# Fitting an antibody to a helical site on an ANTAR domain-containing protein

How does an antibody grip helices on which acidic side chains lie among greasy ones? Covering nonpolar surface pays, but stripping water from a carboxylate is costly. That was the problem posed by our target, an ANTAR domain-containing protein from Streptomyces.

The target sequence: MAEAARPVWSESRDGTALQELLKQRGCDGVDAVMVTMQVVGCGLAEAQEMFFAAPCRTAELSFHNAVMDGLERFQDDA

The starting antibody Fv: VH: QVQLVQSGAEVKKPGSSVKVSCKASGGTFSNYYMHWVRQAPGQGLEWIGRIEFGDGGTNYNQKFKGRATITADKSTSTAYMELSSLRSEDTAVYYCARERTHPSYYLDYWGQGTLVTVSS VL: QIQLTQSPSSLSASVGDRVTITCSASSSFAAIYWYQQKPGKAPKAWIYYNYHLASGVPSRFSGSGSGTDYTLTISSLQPEDFATYYCQQNSNGLFTFGGGTKVEIK

This is the structural model for those sequences.
Amino acid sequence: MAEAARPVWSESRDGTALQELLKQRGCDGVDAVMVTMQVVGCGLAEAQEMFFAAPCRTAELSFHNAVMDGLERFQDDA
Amino acid sequence: QVQLVQSGAEVKKPGSSVKVSCKASGGTFSNYYMHWVRQAPGQGLEWIGRIEFGDGGTNYNQKFKGRATITADKSTSTAYMELSSLRSEDTAVYYCARERTHPSYYLDYWGQGTLVTVSS
Amino acid sequence: QIQLTQSPSSLSASVGDRVTITCSASSSFAAIYWYQQKPGKAPKAWIYYNYHLASGVPSRFSGSGSGTDYTLTISSLQPEDFATYYCQQNSNGLFTFGGGTKVEIK
Repeated sequence: MAEAARPVWSESRDGTALQELLKQRGCDGVDAVMVTMQVVGCGLAEAQEMFFAAPCRTAELSFHNAVMDGLERFQDDA
Repeated sequence: QVQLVQSGAEVKKPGSSVKVSCKASGGTFSNYYMHWVRQAPGQGLEWIGRIEFGDGGTNYNQKFKGRATITADKSTSTAYMELSSLRSEDTAVYYCARERTHPSYYLDYWGQGTLVTVSS
Repeated sequence: QIQLTQSPSSLSASVGDRVTITCSASSSFAAIYWYQQKPGKAPKAWIYYNYHLASGVPSRFSGSGSGTDYTLTISSLQPEDFATYYCQQNSNGLFTFGGGTKVEIK
């Protein structure tokens, strides 16, 4: 929830701390990226960067990389 | 296997312009950024700017705004960087480097470099 | 525009040493990226998203940090690790490189 997360960002400016709070509150995936956009005041690309740069999101990064690798192979075959 | 192949070394006089090319092959996404980064002898990396192949959108280091022009030819997968009003301090190796538009903010493949020498 | 300061600018170390390179910024940003460059060669992507190793990078390399202060650590330096390391950040599509840290044989 953006209102609960905003103080963490405004006080610390720490993306890892923000993502840890979001994960503790069950805010994951697309929802966490969207909340990051609202709280930080940034675009989708920067919010994704901040999301994936947090150590607590390692599994999500690994999954995302696997999906992107799969899409790359599909485009090569087309 | 992405490969970036750059045009050959150039020797230029002060006040002239240079245009370096970078041809990409082996890439799978039609939409990515090509960056230009230079390195003067014995110095660090200096970012010049980037272009998105998809829409031609550019971003420039403010230092080079007005002197650098980055363009792309999507049909040949070739990017270009033109630097005008050359000075001796523009002597450097010029690299092209690729960034995928999703989800990457790092330069995963680099060209071999193009030495541009500006002799007074 | 965010400025990155790398420390030290150079260091001498022996095989087996633990090496730490720092990259500090004037203001906060989302992630740091690291490159390795050997003389006469183009840089190579080394670490992205603060801590994730690029393909083929040995596990003795690690990245850490957040906000304005980031580090690259080599737990046990090997002969092939003597190179210059650069940090880089992105802010609104504008890239900035650190000044580099040259790691030399003692």

HC and LC mark the antibody's heavy and light chains, each numbered sequentially. Every structure and binding outcome here was computed, and none was measured. Each mutant was built on the working design, the best so far, and compared with it.

## 1. LC Tyr51 and LC Asn92

We begin with LC Tyr51 to Arg and LC Asn92 to Leu. The tyrosine lay along target Ala53 to Pro55, and the asparagine's backbone hydrogen-bonded to target Glu46. As a result of these replacements, predicted affinity roughly held, and the working design stayed.

Arginine kept tyrosine's bond to the target's Ala54 backbone and added one to Thr58. That perhaps offset the lost bonds to Glu46 and between LC Asn50 and target Ala53.

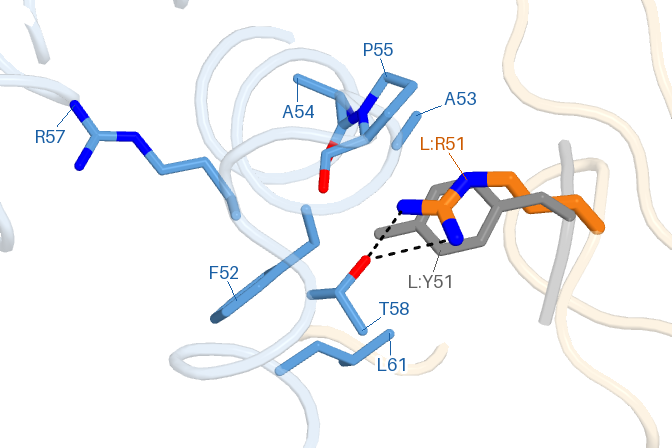
LC Tyr51 to Arg, with the old side chain gray, the new one orange, and target residues including Ala54 and Thr58 blue. These views use one predicted model apiece and draw its polar contacts as dashes; the text counts only contacts that most of the models share.

## 2. HC His102 and LC Tyr48

Next came HC His102 to Thr and LC Tyr48 to Leu. The histidine grazed target Gln48 and Met68, while the framework tyrosine hydrogen-bonded to target Asn65. In this mutant, interaction was predicted to be favoured, and it became the working design.

Both new residues made only faint contact, but HC Thr28 and Phe29 now reached target Leu71, and HC Arg100 settled against target Met68. Smaller side chains may have let the heavy chain sit closer.

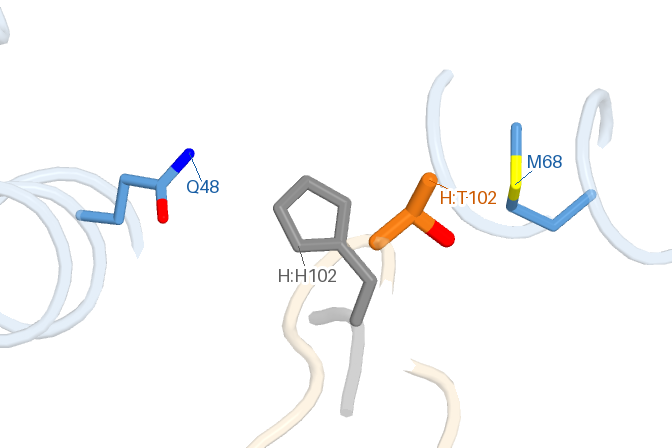
HC His102 to Thr, beside target Gln48 and Met68.

## 3. LC Tyr49 and LC His52

Now consider LC Tyr49 to Trp with LC His52 to Trp. The tyrosine rested against target Glu49, Phe52, Ala53 and Leu61, and the histidine against target Leu61 and Ser62. Following these replacements, the target was predicted to be bound far worse than by the working design.

No reliable pose emerged, so crowding by the larger rings was only a guess.

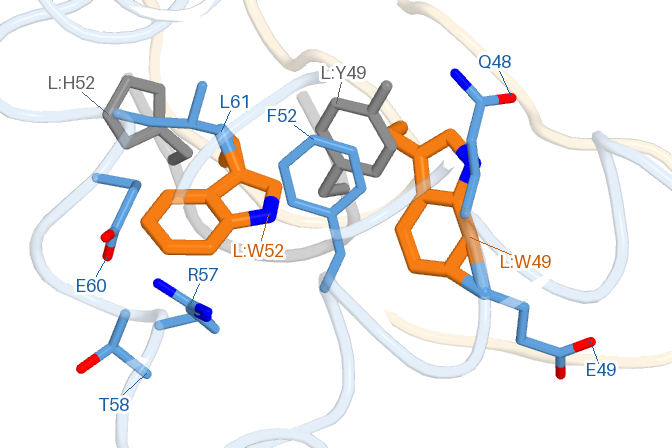
LC Tyr49 to Trp and LC His52 to Trp, near target Glu49, Phe52 and Leu61.

## 4. HC Thr28 and LC Tyr49

This mutant combined HC Thr28 to Lys with LC Tyr49 to Val. The threonine touched target Leu71, Glu72 and Gln75, and the tyrosine spanned the patch around target Phe52. The prediction marked the pair as affinity-reducing, and it was dropped.

On the target, lysine kept only Gln75, and valine only Phe52 and Ala53. Valine was probably too short for the patch, though either replacement could have been responsible.

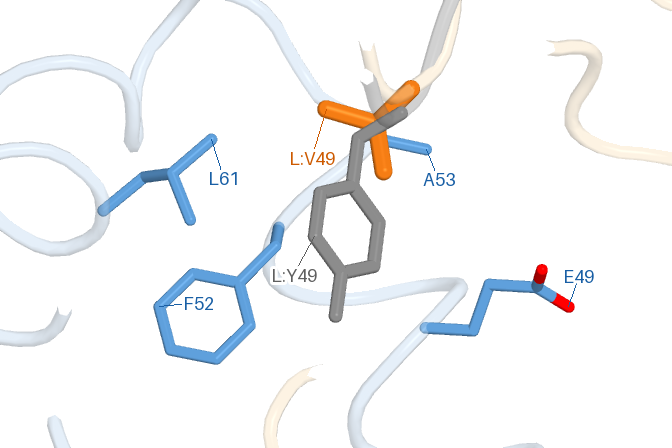
LC Tyr49 to Val, with target Glu49, Phe52, Ala53 and Leu61.

## 5. LC Ala31 and LC Tyr49

Here LC Ala31 to Arg and LC Tyr49 to Phe were examined. Both original residues leaned on target Glu49. Modelled binding was greatly diminished, and neither replacement was kept.

The complex was too uncertain to read. Arginine may not have fitted where alanine did, despite the nearby acid, or tyrosine's hydroxyl may have mattered.

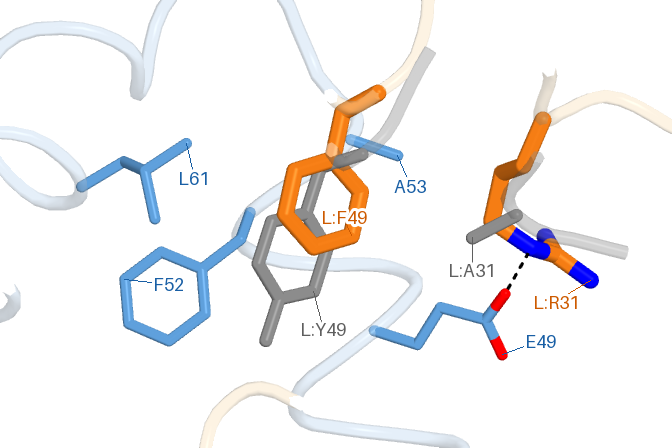
LC Ala31 to Arg and LC Tyr49 to Phe, near target Glu49 and Phe52.

## 6. HC Arg100 and LC Tyr49

HC Arg100 to Leu was paired with LC Tyr49 to Val. The arginine lay on target Met68 and formed salt bridges with target Asp69 and Glu72; the tyrosine covered the Phe52 patch. This mutant was predicted to bind far worse and could not be placed confidently.

The same valine had appeared in the milder decline of mutant 4, hinting that losing the positive charge added to the damage.

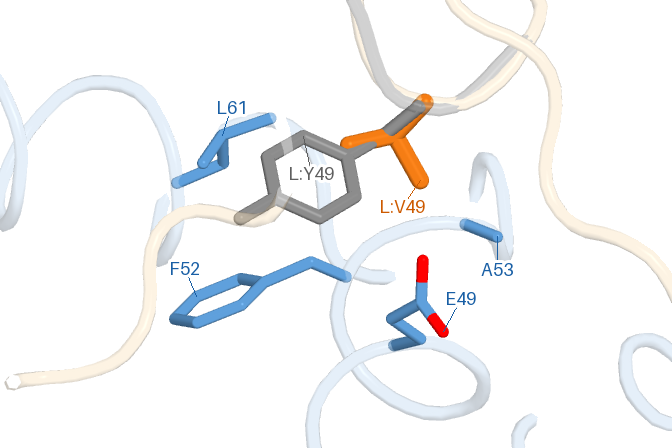
LC Tyr49 to Val, laid onto the earlier design's pose, near target Phe52 and Leu61.

## 7. HC Arg98 and HC Arg100

Then came HC Arg98 to Tyr and HC Arg100 to Trp. Both arginines paired with target Glu72, and the latter also with target Asp69. As a result of the replacements, computed affinity fell sharply.

There was no trustworthy structure, but neutral aromatics presumably left those carboxylates without a countercharge.

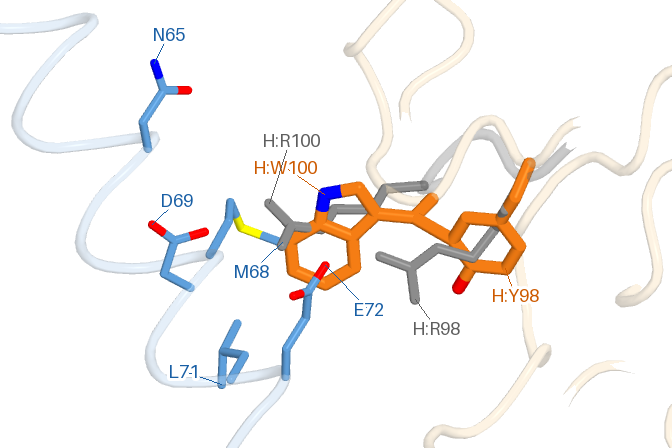
HC Arg98 to Tyr and HC Arg100 to Trp, facing target Met68, Asp69 and Glu72.

## 8. HC Phe29 and HC Arg100

What about HC Phe29 to Met with HC Arg100 to Ile? The phenylalanine covered target Met68, Leu71 and Glu72, beside the arginine's salt bridges. In this mutant, the modelled interaction was strongly disfavoured.

Its placement was unresolved. Isoleucine cannot form a salt bridge, a likely cost, although the missing ring may also have counted.

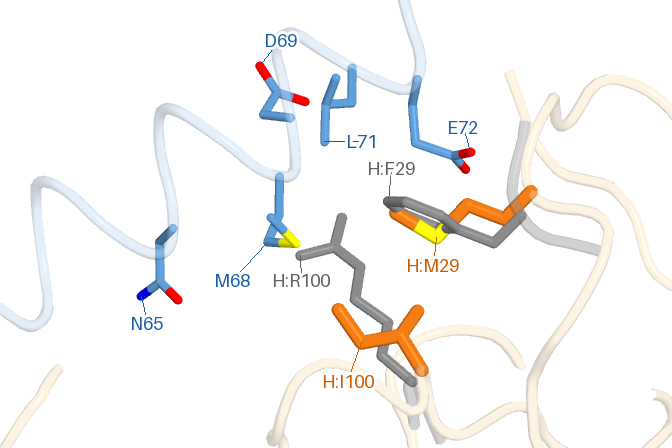
HC Phe29 to Met and HC Arg100 to Ile, with target Met68, Asp69, Leu71 and Glu72.

## 9. HC Glu99 and LC Leu48

HC Glu99 to Ser accompanied LC Leu48 to Tyr, a return to the starting residue. The glutamate had no lasting target contact, and the leucine skimmed target Asn65. Following these replacements, the target was predicted to be bound worse, so the working design stood.

Tyrosine did not recover its hydrogen bond. HC Phe29 left target Leu71 and HC Thr28 lost its bond there, although new bonds formed nearby. This partly reversed mutant 2, suggesting that leucine had helped seat the antibody.

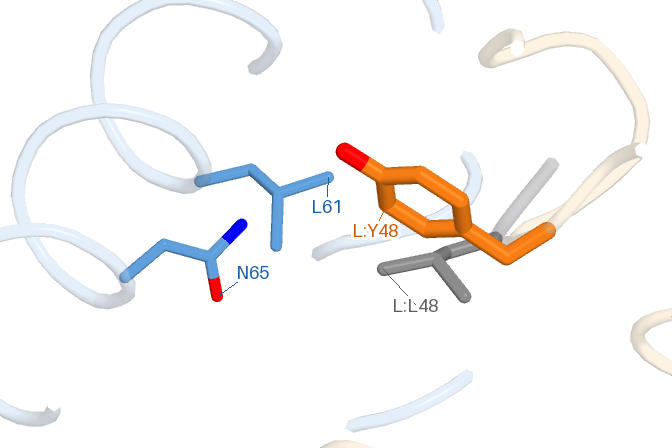
LC Leu48 to Tyr, beside target Leu61 and Asn65.

## 10. LC Phe29 and LC Asn90

Take LC Phe29 to Ile with LC Asn90 to Ser. The phenylalanine made no consistent contact, and the asparagine brushed target Glu49. The computed verdict was roughly affinity-neutral, and neither was adopted.

Isoleucine likewise stayed clear and serine still brushed Glu49, so there was probably little to gain or lose.

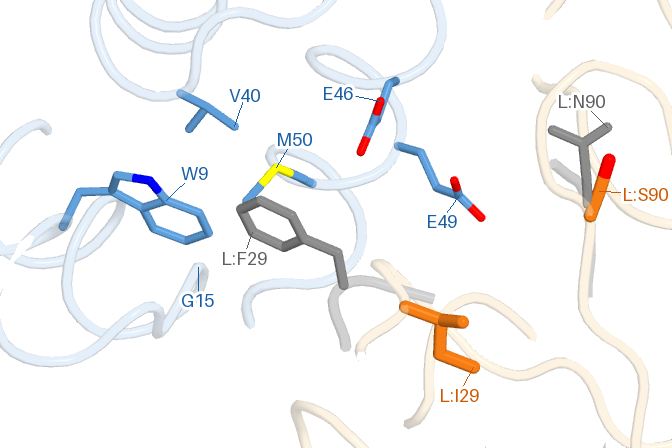
LC Phe29 to Ile and LC Asn90 to Ser, with target Glu46, Glu49 and Met50.

## 11. HC Thr102 and HC Tyr106

Here HC Thr102 to Leu and HC Tyr106 to Leu were tested. The threonine lightly met target His64 and Met68, and the tyrosine target Asn65. Predicted binding was diminished, and the pair was set aside.

Neither leucine gained a firm contact, while HC Pro103 and Tyr105 lost their hold on target Gln48. The loop had apparently shifted at its neighbours' expense.

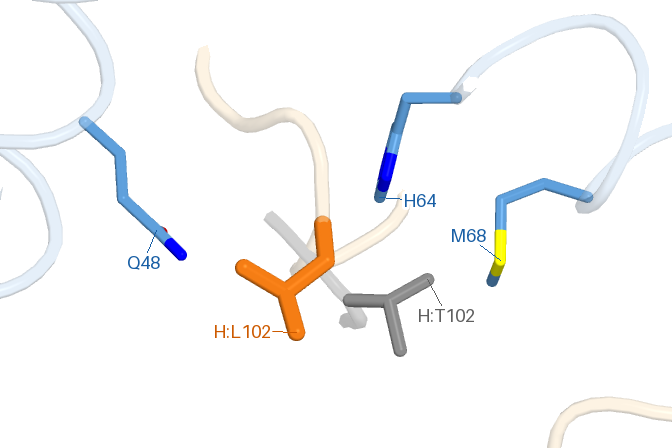
HC Thr102 to Leu, among target Gln48, His64 and Met68.

## 12. HC Arg100 and LC His52

This mutant carried HC Arg100 to Tyr and LC His52 to Asn. The arginine bridged target Asp69 and Glu72, and the histidine touched target Leu61 and Ser62. It was predicted to bind worse and went no further.

Asparagine retained Leu61, but tyrosine merely grazed target Met68 and Glu72. The vanished salt bridges seemed the likelier cause.

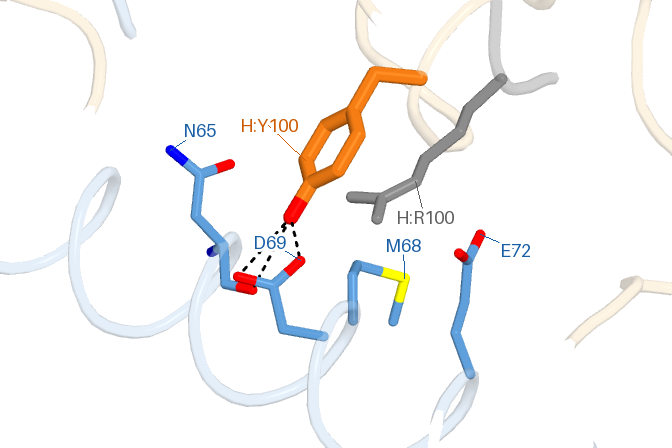
HC Arg100 to Tyr, opposite target Met68, Asp69 and Glu72.

## 13. HC Ser30 and LC Tyr51

Next were HC Ser30 to Thr and LC Tyr51 to Ser. The serine had no stable target contact; the tyrosine hydrogen-bonded to the target backbone at Phe52 and Ala54 and lay across Ala53 to Pro55 and Thr58. As a result of this pair, predicted affinity increased, giving a new working design.

Yet threonine made no steady contact, and the new serine scarcely reached Ala53. The contacts did not explain the gain.

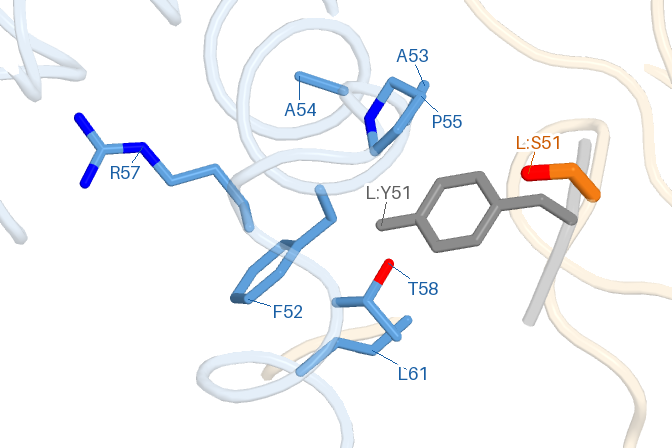
LC Tyr51 to Ser, beside target Ala53, Ala54, Pro55 and Thr58.

## 14. HC Gly27 and HC Arg100

HC Gly27 to Ser was joined by HC Arg100 to Tyr. The glycine just reached target Glu72, one of the arginine's acidic partners. In this mutant, interaction was predicted to be heavily disfavoured, with no dependable pose.

The drop was steeper than in mutant 12, so serine may have strained its loop on top of the lost charge, though the backgrounds differed.

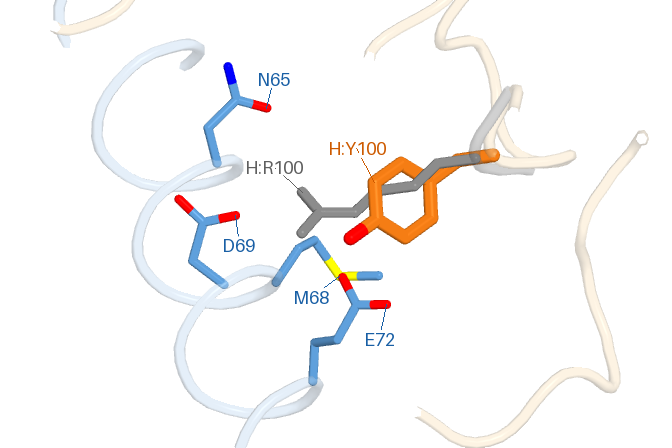
HC Arg100 to Tyr, superimposed on the earlier design's pose, with target Asp69 and Glu72.

## 15. LC Tyr33 and LC Asn50

We turn to LC Tyr33 to Gln and LC Asn50 to Ser. The tyrosine hydrogen-bonded to target Glu49, and the asparagine skimmed target Ala53. Following these replacements, the target was expected to be bound far worse.

The geometry remained uncertain, but the shorter glutamine plausibly failed to reach Glu49, leaving a covered carboxylate short of a donor.

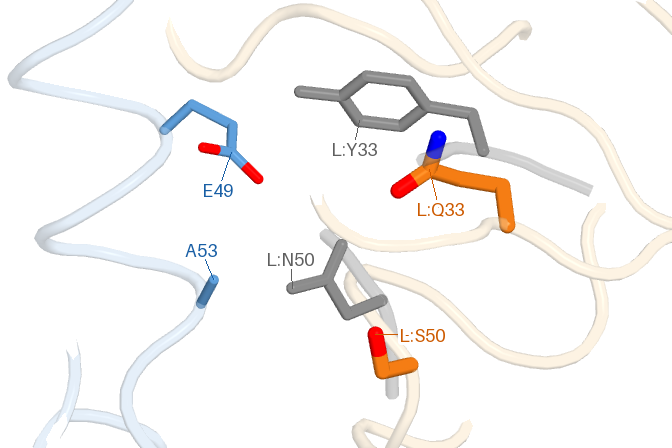
LC Tyr33 to Gln and LC Asn50 to Ser, with target Glu49 and Ala53.

## 16. LC His52 and LC Asn90

LC His52 to Ser came with LC Asn90 to Tyr. The histidine rested on target Leu61, while the asparagine hardly met target Ala45 and Glu49. The prediction classed the pair as affinity-enhancing, and both entered the working design.

Serine only brushed target Thr58 and Leu61, but tyrosine now pressed against Ala45. Its ring may have filled spare space, although neither replacement was tested alone.

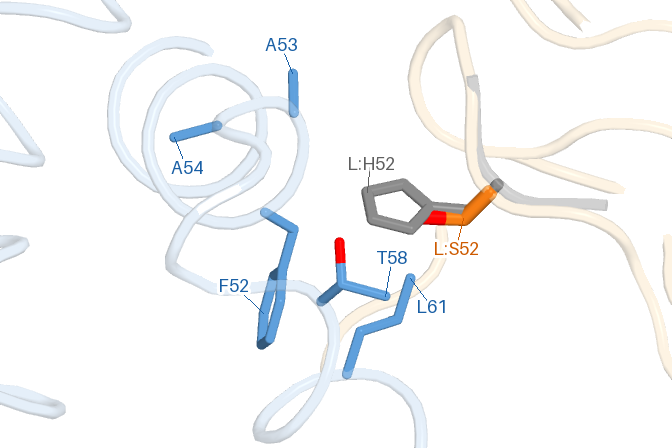
LC His52 to Ser, near target Thr58 and Leu61.

## 17. HC Arg100 and HC Thr102

Here HC Arg100 to Leu and HC Thr102 to His were examined. The arginine held target Met68, Asp69 and Glu72, and the threonine's backbone now hydrogen-bonded to target His64. Computed binding was greatly diminished, and the working design remained.

Leucine made only glancing contact, and histidine none that lasted. Losing the salt bridges and the backbone bond together probably explained the fall.

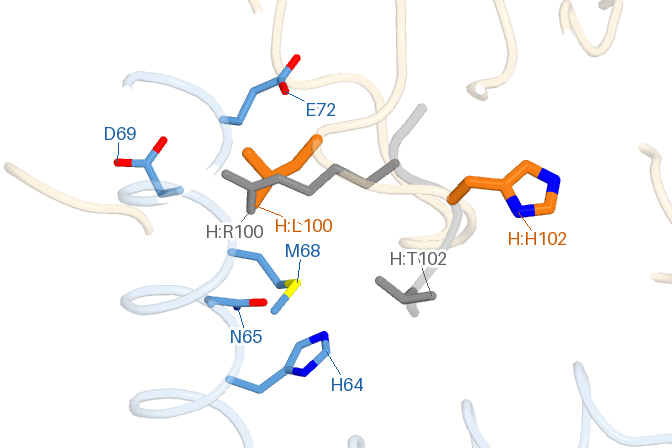
HC Arg100 to Leu and HC Thr102 to His, with target His64, Asp69 and Glu72.

## What this target wants

The best design was mutant 16, predicted to bind far better than the start. It carried HC Ser30 to Thr and His102 to Thr, with LC Tyr48 to Leu, Tyr51 to Ser, His52 to Ser and Asn90 to Tyr.

Its sequence: VH: QVQLVQSGAEVKKPGSSVKVSCKASGGTFTNYYMHWVRQAPGQGLEWIGRIEFGDGGTNYNQKFKGRATITADKSTSTAYMELSSLRSEDTAVYYCARERTTPSYYLDYWGQGTLVTVSS VL: QIQLTQSPSSLSASVGDRVTITCSASSSFAAIYWYQQKPGKAPKAWILYNSSLASGVPSRFSGSGSGTDYTLTISSLQPEDFATYYCQQYSNGLFTFGGGTKVEIK

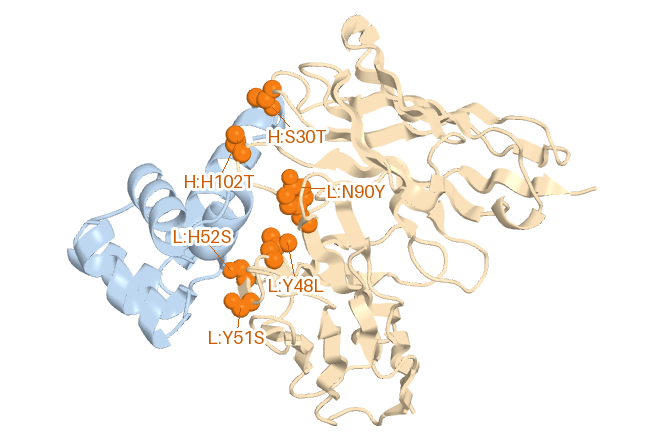
The whole final complex, target pale blue and antibody pale orange, with side chains that differ from the start as orange spheres.

Because replacements came in pairs, lessons about single positions remain inferences. The predictions favoured arginines at HC 100 and, on thinner evidence, HC 98, facing the target's acidic Asp69 and Glu72 patch. Around target Glu49, they favoured a hydrogen-bonding tyrosine at LC 33, a small residue at LC 31, and a tyrosine at LC 49 stretching to target Phe52 and Leu61. HC Pro103 and Tyr105, never varied, held target Gln48.

They also leaned towards threonine at HC 102, leucine at LC 48, serines at LC 51 and 52, and tyrosine at LC 90 against target Ala45. They argued against trading those arginines for neutral side chains, resizing LC Tyr49, and crowding target Glu49 or taking away its hydrogen-bond donor.